Engineer: The target is a MarR family DNA-binding transcriptional regulator from an unclassified Rhodanobacter, possibly just one domain of it. The site is a patch of helices and adjoining loops.

The target sequence is: MSLRDVFSDLVRLETDMWNAIDARLRKEAGVPLGTFSVLLIIDAVTDCYVKDIAEKLPMTVGGASQAVDRIMAKGLCSRKAEATDRRVSIVELTALGKKTIAMGGPVFDDELQRWLGNTDSKRITEFGKTLAKLRASAGGRDPG

The starting nanobody is: EVQLVESGGGLVQAGGSLRLSCVASGIASLSAMLAWYRQPPGNERDWVATILEDVAAYADSVKGRFTVSRDNAKNTLYLQMNSLEPEDTATYYCWDSVREIWGQGTLVTVSS

Here is the predicted structure of the unmutated complex.
């Protein structure tokens, strides 16, 4: 199997999984996967800054700020100005945002099980380790 | 096939109240996530309130004055608007986040 084949399969797998998860989240939780991914980061990071979102997703700080603004416009999160610098925001989930995660989380996990759960769990674990190694090796080029 | 129809708008004096309704037709049940938006004259559409099942969120400008609710048996979303101000003047739209459809809108004019 060529390195070109590996790249092509990776792109196709990611795209197909993304689209399937996105479709179910929209239907069952009322949000697209892109929004849901940001909500998960806000939920996981204590005192979440916009830069924390940008570091965990492949986007600029400006792009993350725009994503937060769109999510606020649905009532799913809020910004609190940092006391010492009003241009720096702490992002928090609203009760609605927490409810969205509670409804979407089982859907997300169910789709991951459908896509990955029929493959031997040891092989999936080794696949994940290989991905982590490849991302770390690219780290000399600042893997985002 | 699926339609959202707002009603209950009109002319009201400042300090007054109105209740808007959004009736969904062509469906067996309301979507889990529904919202109200408003478009003031000459301005962009602004978010007002969102409801996910029984949990709601509100824009700061309407907190404590507006209440969103739903009646699943009637396929209807409501917006109770109290202590209305001239700045609340707008066309109010309901939005179905799951189906990504808008209603036609209902005009609210608050005079003083």
């Amino acid at each position: 199997m060529s390195l070109r084949d590996v790249f092509s399969d990776l792109v196709r797998l990611e795209t197909d999984m993304w689209n399937a998860i996105d479709a179910r989240l929209r239907k069952e939780a009322g949000v697209p996967l892109g929004t849901f991914s940001v909500l998960l980061i806000i939920d996981a990071v204590t005192d979440c800054y916009v830069k924390d979102i940008a570091e965990k997703l492949p986007m600029t700080v400006g792009g993350a700020s725009q994503a937060v603004d769109r999510i606020m416009a649905k009532g799913l999160c809020s910004r609190k100005a940092e006391a010492t610098d009003r241009r720096v925001s702490i992002v928090e989930l609203t009760a609605l945002g927490k409810k969205t995660i509670a409804m979407g989380g089982p859907v997300f996990d169910d789709e991951l099980q459908r896509w990955l759960g029929n493959t031997d769990s040891k092989r999936i674990t080794e696949f994940g380790k290989t991905l982590a190694k490849l991302r770390a090796s690219a780290g000399g080029r600042d893997p985002g | 096939e699926v339609q959202l129809v707002e009603s209950g708008g009109g002319l009201v004096q400042a300090g007054g109240s109105l209740r808007l309704s959004c009736v969904a037709s062509g469906i067996a049940s309301l979507s889990a996530m529904l919202a109200w938006y408003r478009q003031p004259p000459g301005n962009e559409r602004d978010w007002v309130a969102t409801i996910l099942e029984d949990v709601a969120a509100y824009a700061d400008s309407v907190k404590g004055r507006f209440t969103v609710s739903r009646d699943n048996a009637k396929n209807t979303l409501y917006l109770q608007m109290n202590s209305l101000e001239p700045e609340d003047t707008a066309t109010y739209y309901c939005w179905d986040s799951v189906r990504e459809i808008w209603g036609q809108g209902t005009l609210v004019t608050v005079s003083s």

Analyst: All structures and outcomes here are computed predictions, not measurements. Numbering runs sequentially along each chain rather than by an antibody scheme. Each mutant changes the template, our best nanobody so far.

Engineer: What does I to D at position 51, in CDR2, do?

Analyst: Predicted binding is sharply reduced, and no reliable pose emerges. I51 only grazes the target's L96, so contacts explain little. A charge here may unsettle the nanobody's own packing.

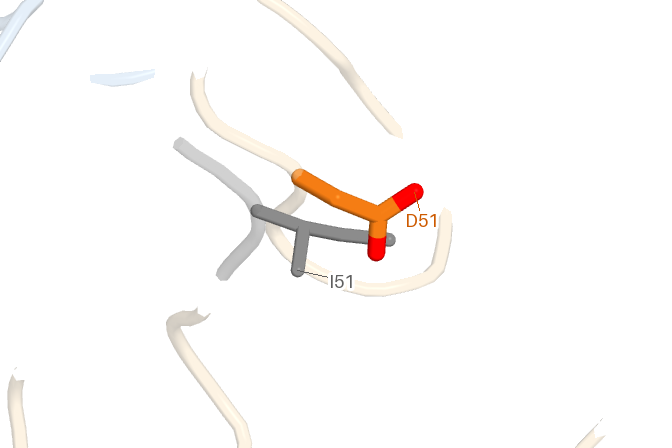
I to D at position 51, with no target residue near enough to draw; close-ups show old side chains gray, new ones orange and target residues blue. Each close-up shows one of several predicted models, with close polar atoms joined by dashes; the description keeps to bonds found in a majority of the models.

Engineer: How about A to G at position 32 in CDR1, I to V at 51 and L to F at 52?

Analyst: The modelled interaction gets weaker, with an uncertain pose. A32 and I51 hardly reach the target, whereas L52 nestles against its L96, K99, T100 and M103. A rigid ring may fit poorly there, but no mutation is isolated.

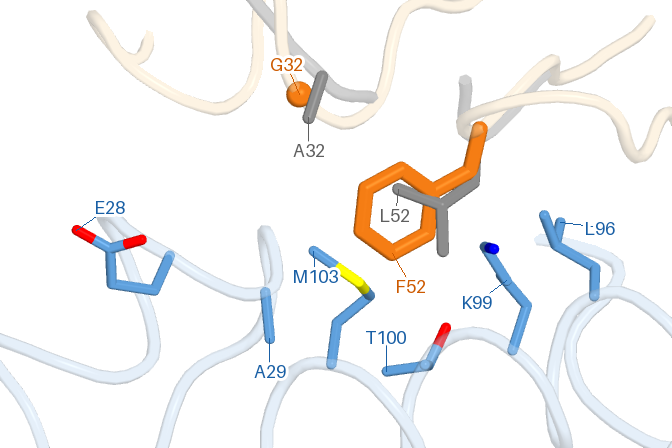
The mutations at 32 and 52, with target E28, A29, L96, K99, T100 and M103.

Engineer: And E to Q at position 100, in CDR3?

Analyst: Predicted binding is greatly reduced, leaving no dependable pose. E100 forms a salt bridge with the target's R26. Glutamine is similar in size but neutral, so the charge probably matters.

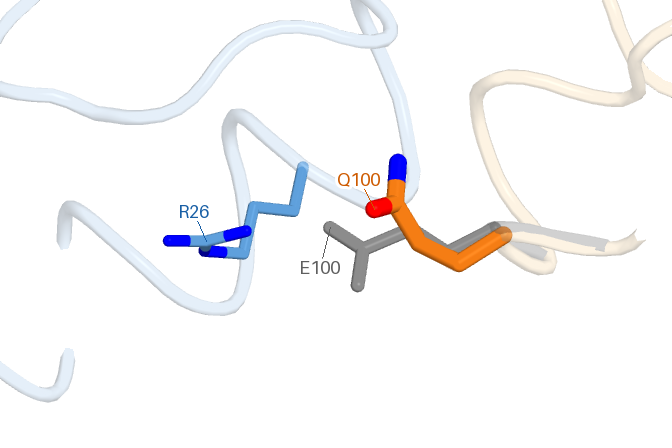
E to Q at position 100, beside target R26.

Engineer: What about E to D at position 53, in CDR2?

Analyst: The modelled interaction gets weaker. E53 lies against the target's K99 and M103 and makes a salt bridge with K99, while D53 only brushes both. Aspartate keeps the charge but, one carbon shorter, apparently lacks the reach.

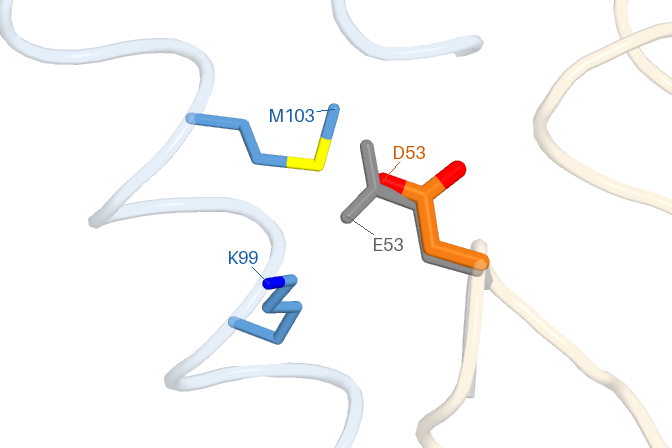
E to D at position 53, with target K99 and M103.

Engineer: What happens with A to M at position 57, also in CDR2?

Analyst: Predicted binding is much reduced. A57 rests on the target's G75 and L96, and the mutant has no trustworthy pose. A long, purely hydrophobic side chain may not suit this spot.

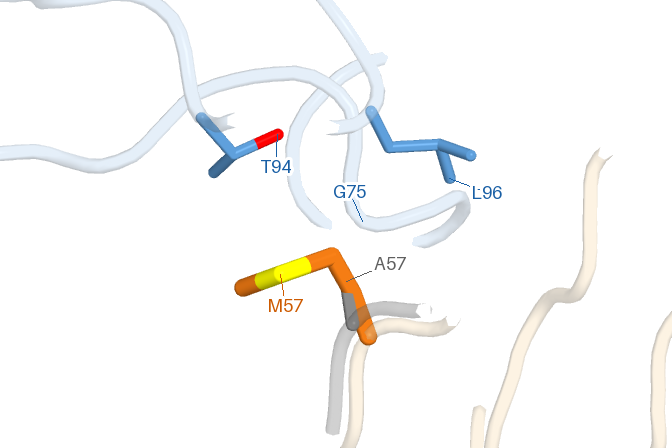
A to M at position 57, with target G75, T94 and L96.

Engineer: And S to W at position 97, in CDR3?

Analyst: It makes the modelled interaction weaker. S97 hydrogen-bonds to the backbone of the target's G30, whereas W97 leans on the target's K74. The bulky ring may hinder the loop from settling.

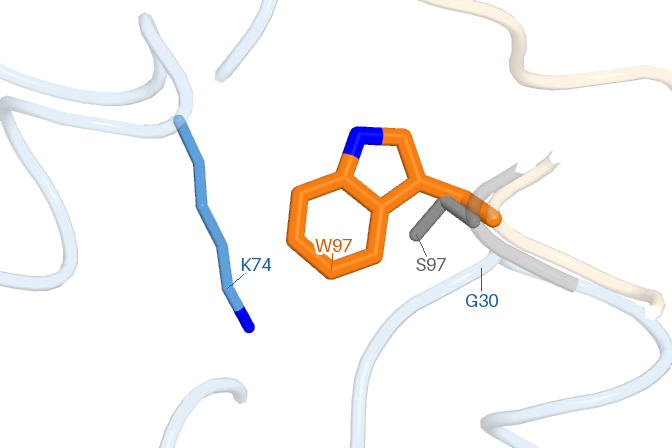
S to W at position 97, with target G30 and K74.

Engineer: Suppose we combine L to I at position 52, E to R at 53 and V to G at 55.

Analyst: Predicted binding is heavily reduced, without a credible pose. Arginine replaces the acid paired with the target's positive K99, glycine removes the side chain touching its A95, L96 and K99, and isoleucine reshapes the contact at 52. Any could contribute.

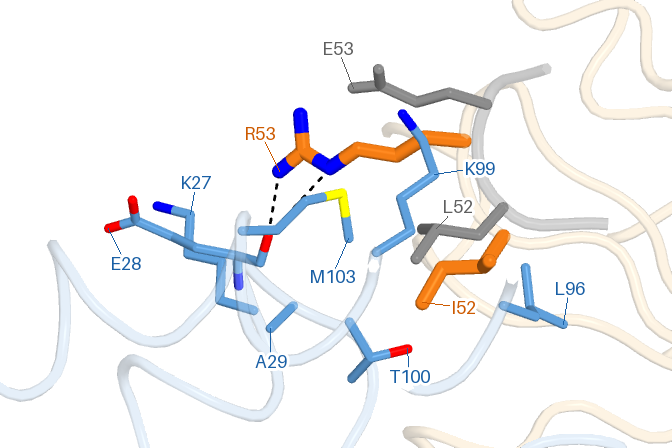
The mutations at 52 and 53, with target residues including L96, K99, T100 and M103.

Engineer: What about I to L at position 51, L to G at 52 and D to K at 54?

Analyst: The modelled interaction gets far weaker, and the pose is unresolved. Glycine gives up leucine's broad packing, and lysine puts a positive charge where D54 skims the target's K99. Both are plausible causes, inseparable from the mutation at 51.

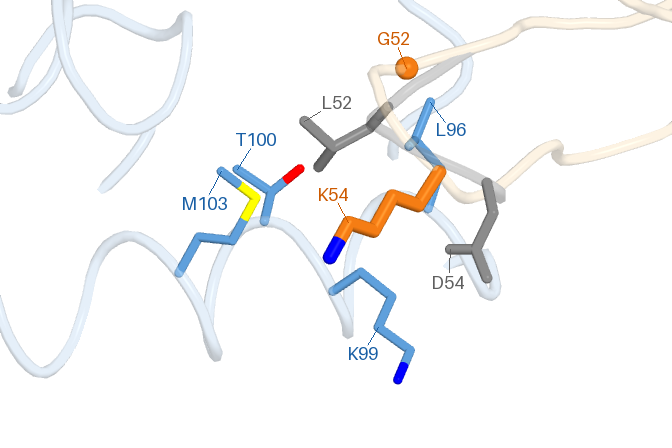
The mutations at 52 and 54, with target L96, K99, T100 and M103.

Engineer: How does V to E at position 98, in CDR3, fare?

Analyst: Predicted binding is improved, so this becomes the template. V98 contacts the target's K27, while E98 lies along both R26 and K27. An acid probably suits that basic pair, though no salt bridge appears. The nanobody's M33 also gains contact with target V31.

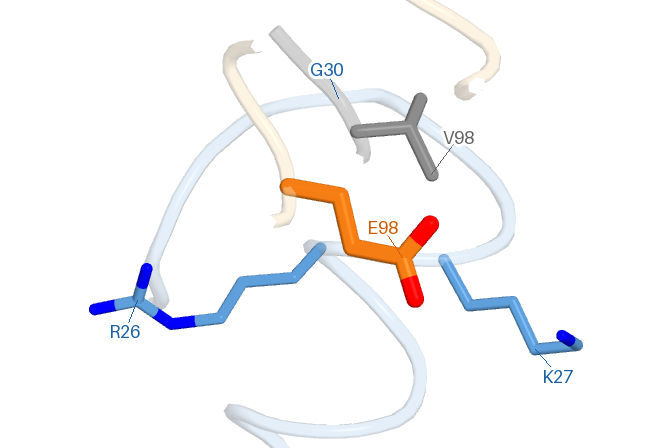
V to E at position 98, with target R26, K27 and G30.

Engineer: And S to G at position 97?

Analyst: The modelled interaction gets stronger, and the template now carries G97 with E98. The hydrogen bond to target G30 goes, leaving faint contact with R26 and G30, but the nanobody's W95 now meets target K74. That bond seems dispensable, and a small, flexible residue may let CDR3 settle.

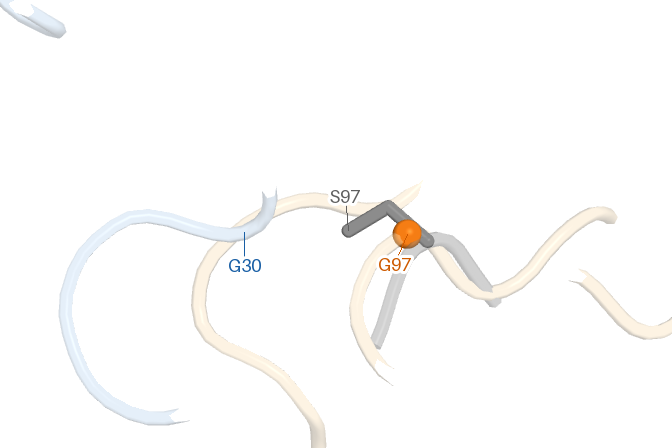
S to G at position 97, beside target G30.

Engineer: What does T to Q at position 50, in CDR2, do?

Analyst: Predicted binding is greatly reduced, with no reliable pose. T50 hydrogen-bonds to the backbone of the target's K74 and touches its L96. Glutamine can hydrogen-bond too, but may be too long here.

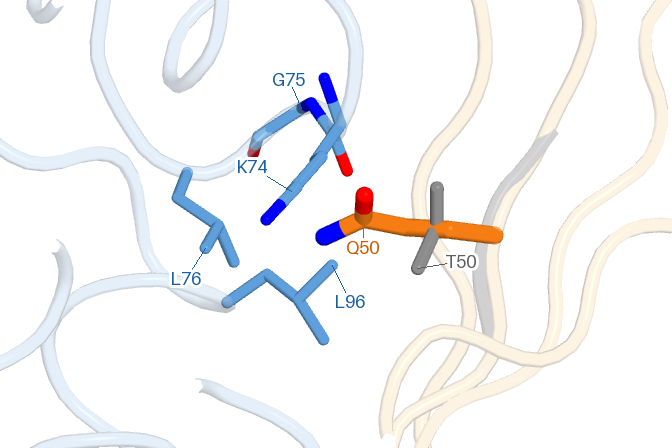
T to Q at position 50, laid onto the template's pose, with target K74, G75, L76 and L96.

Engineer: And T to L at position 50?

Analyst: Again the modelled interaction gets much weaker and the pose is uncertain. Leucine is bulkier and lacks the hydroxyl for bonding to target K74. Together, these mutants suggest a need for a compact polar residue.

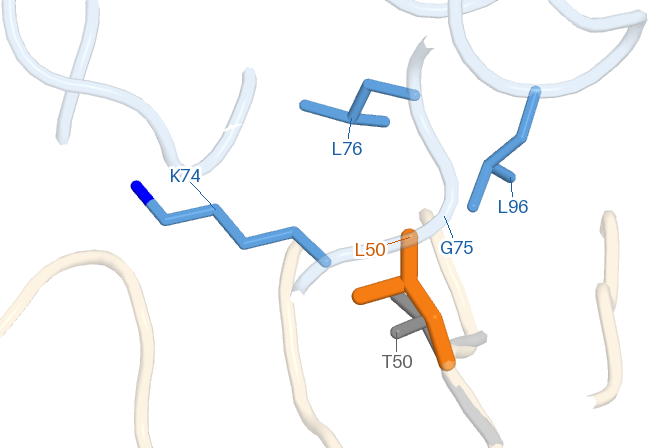
T to L at position 50, laid onto the template's pose, with target K74, G75, L76 and L96.

Engineer: What about A to V at position 32, G to R at 97 and E to K at 98?

Analyst: Predicted binding is sharply reduced, and no convincing pose remains. In the template, A32 and G97 make only light contacts, while E98 lies on the target's R26 and K27, its backbone hydrogen-bonded to R26. Two positive side chains may be repelled there, though valine could also contribute.

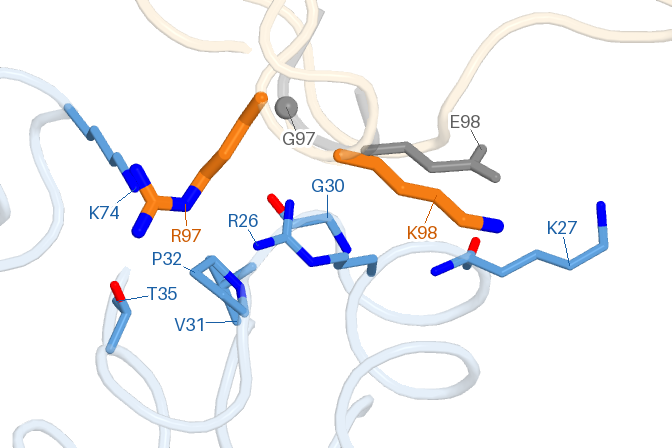
The mutations at 97 and 98, laid onto the template's pose, with target residues including R26, K27 and G30.

Engineer: How about A to P at position 32, L to M at 34 and A to E at 57?

Analyst: The modelled interaction gets stronger, and all three join the template. Where A32 merely skims the surface, P32 sits against the target's K27, E28 and A29. E57 keeps contact with target L96, adds T94 and hydrogen-bonds to the backbone of A95, which the nanobody's V55 now also touches. Position 34, in CDR1, has no lasting contact either way. Proline may stiffen its loop and glutamate offers a polar tip that methionine lacks, but the credit cannot be divided.

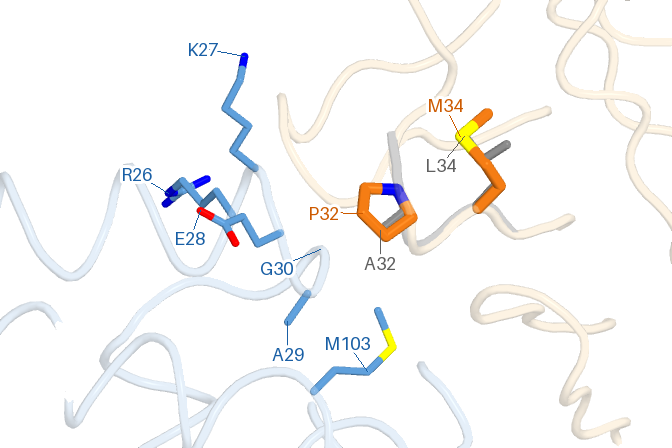
The mutations at 32 and 34, with target residues including K27, E28 and A29.

Engineer: And E to Y at position 100?

Analyst: Predicted binding is much reduced. The salt bridge gives way to glancing contacts with the target's R26, P32 and K74, and the nanobody's E98 loses its backbone hydrogen bond to R26. As with glutamine, the missing charge is a likely cause.

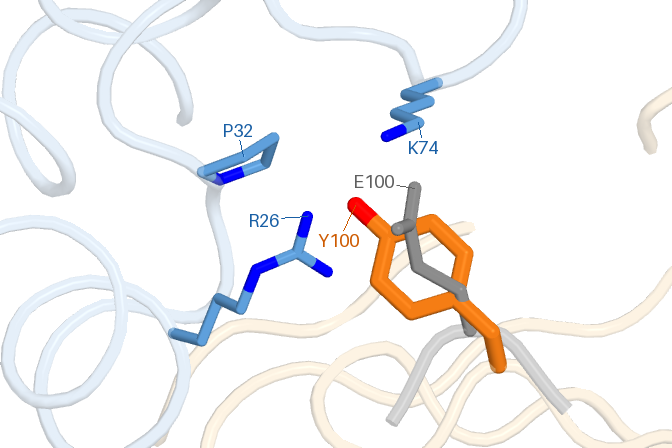
E to Y at position 100, with target R26, P32 and K74.

Engineer: What does L to W at position 52 do?

Analyst: The modelled interaction gets far weaker. L52 fits against the target's K99, T100 and M103. W52 trades T100 for L96 and a hydrogen bond to the backbone of A29, but the nanobody's E53 loses its packing on K99 and M103, and D54 its salt bridge with K99. The large ring seems to displace its neighbours.

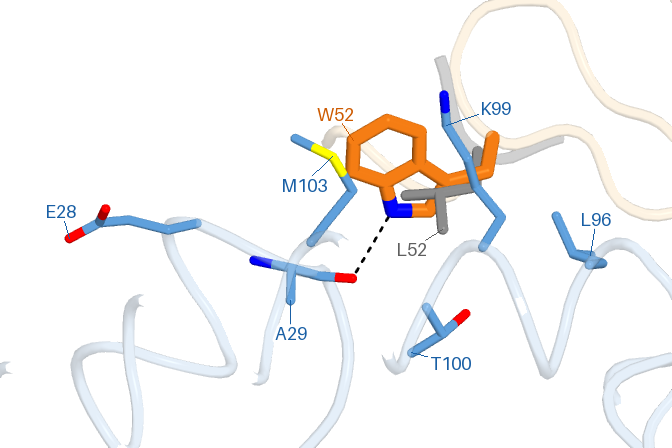
L to W at position 52, with target E28, A29, L96, K99, T100 and M103.

Engineer: Which design is best overall?

Analyst: The template carrying P32, M34, E57, G97 and E98. Its predicted binding is greatly improved over the start, with a confidently modelled interface.

Its sequence is: EVQLVESGGGLVQAGGSLRLSCVASGIASLSPMMAWYRQPPGNERDWVATILEDVAEYADSVKGRFTVSRDNAKNTLYLQMNSLEPEDTATYYCWDGEREIWGQGTLVTVSS

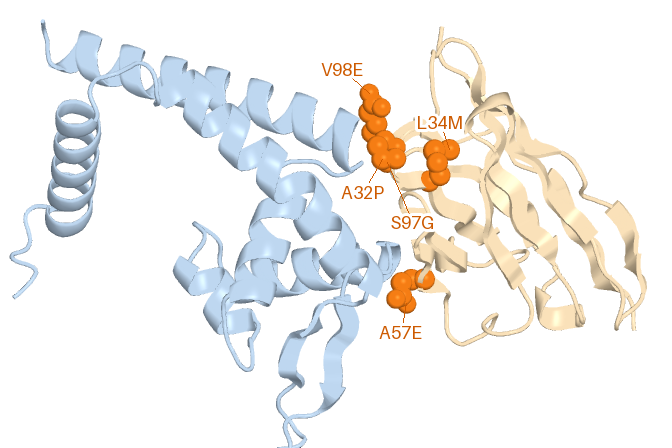
The final complex, target pale blue and nanobody pale orange, with side chains that differ from the start as orange spheres.

Engineer: So what does this target want from a binder?

Analyst: The predictions favor acids facing its basic residues: E100 and E98 by target R26 and K27, and E53 and D54 by target K99. They also favor leucine at 52 against target T100 and M103, threonine at 50 for the target's K74 backbone, and glycine at 97. P32 and E57 add contacts, though their support comes only from a combined mutant. The nanobody's M33, V55, W95 and framework Y37 and W47 complete the interface, untested individually.

The predictions argue against neutralizing 100, shortening 53, large rings at 52 or 97, bigger residues at 50, aspartate at 51 and methionine at 57. Positive charges near the target's basic patches also look unfavorable, though they appear only alongside other mutations.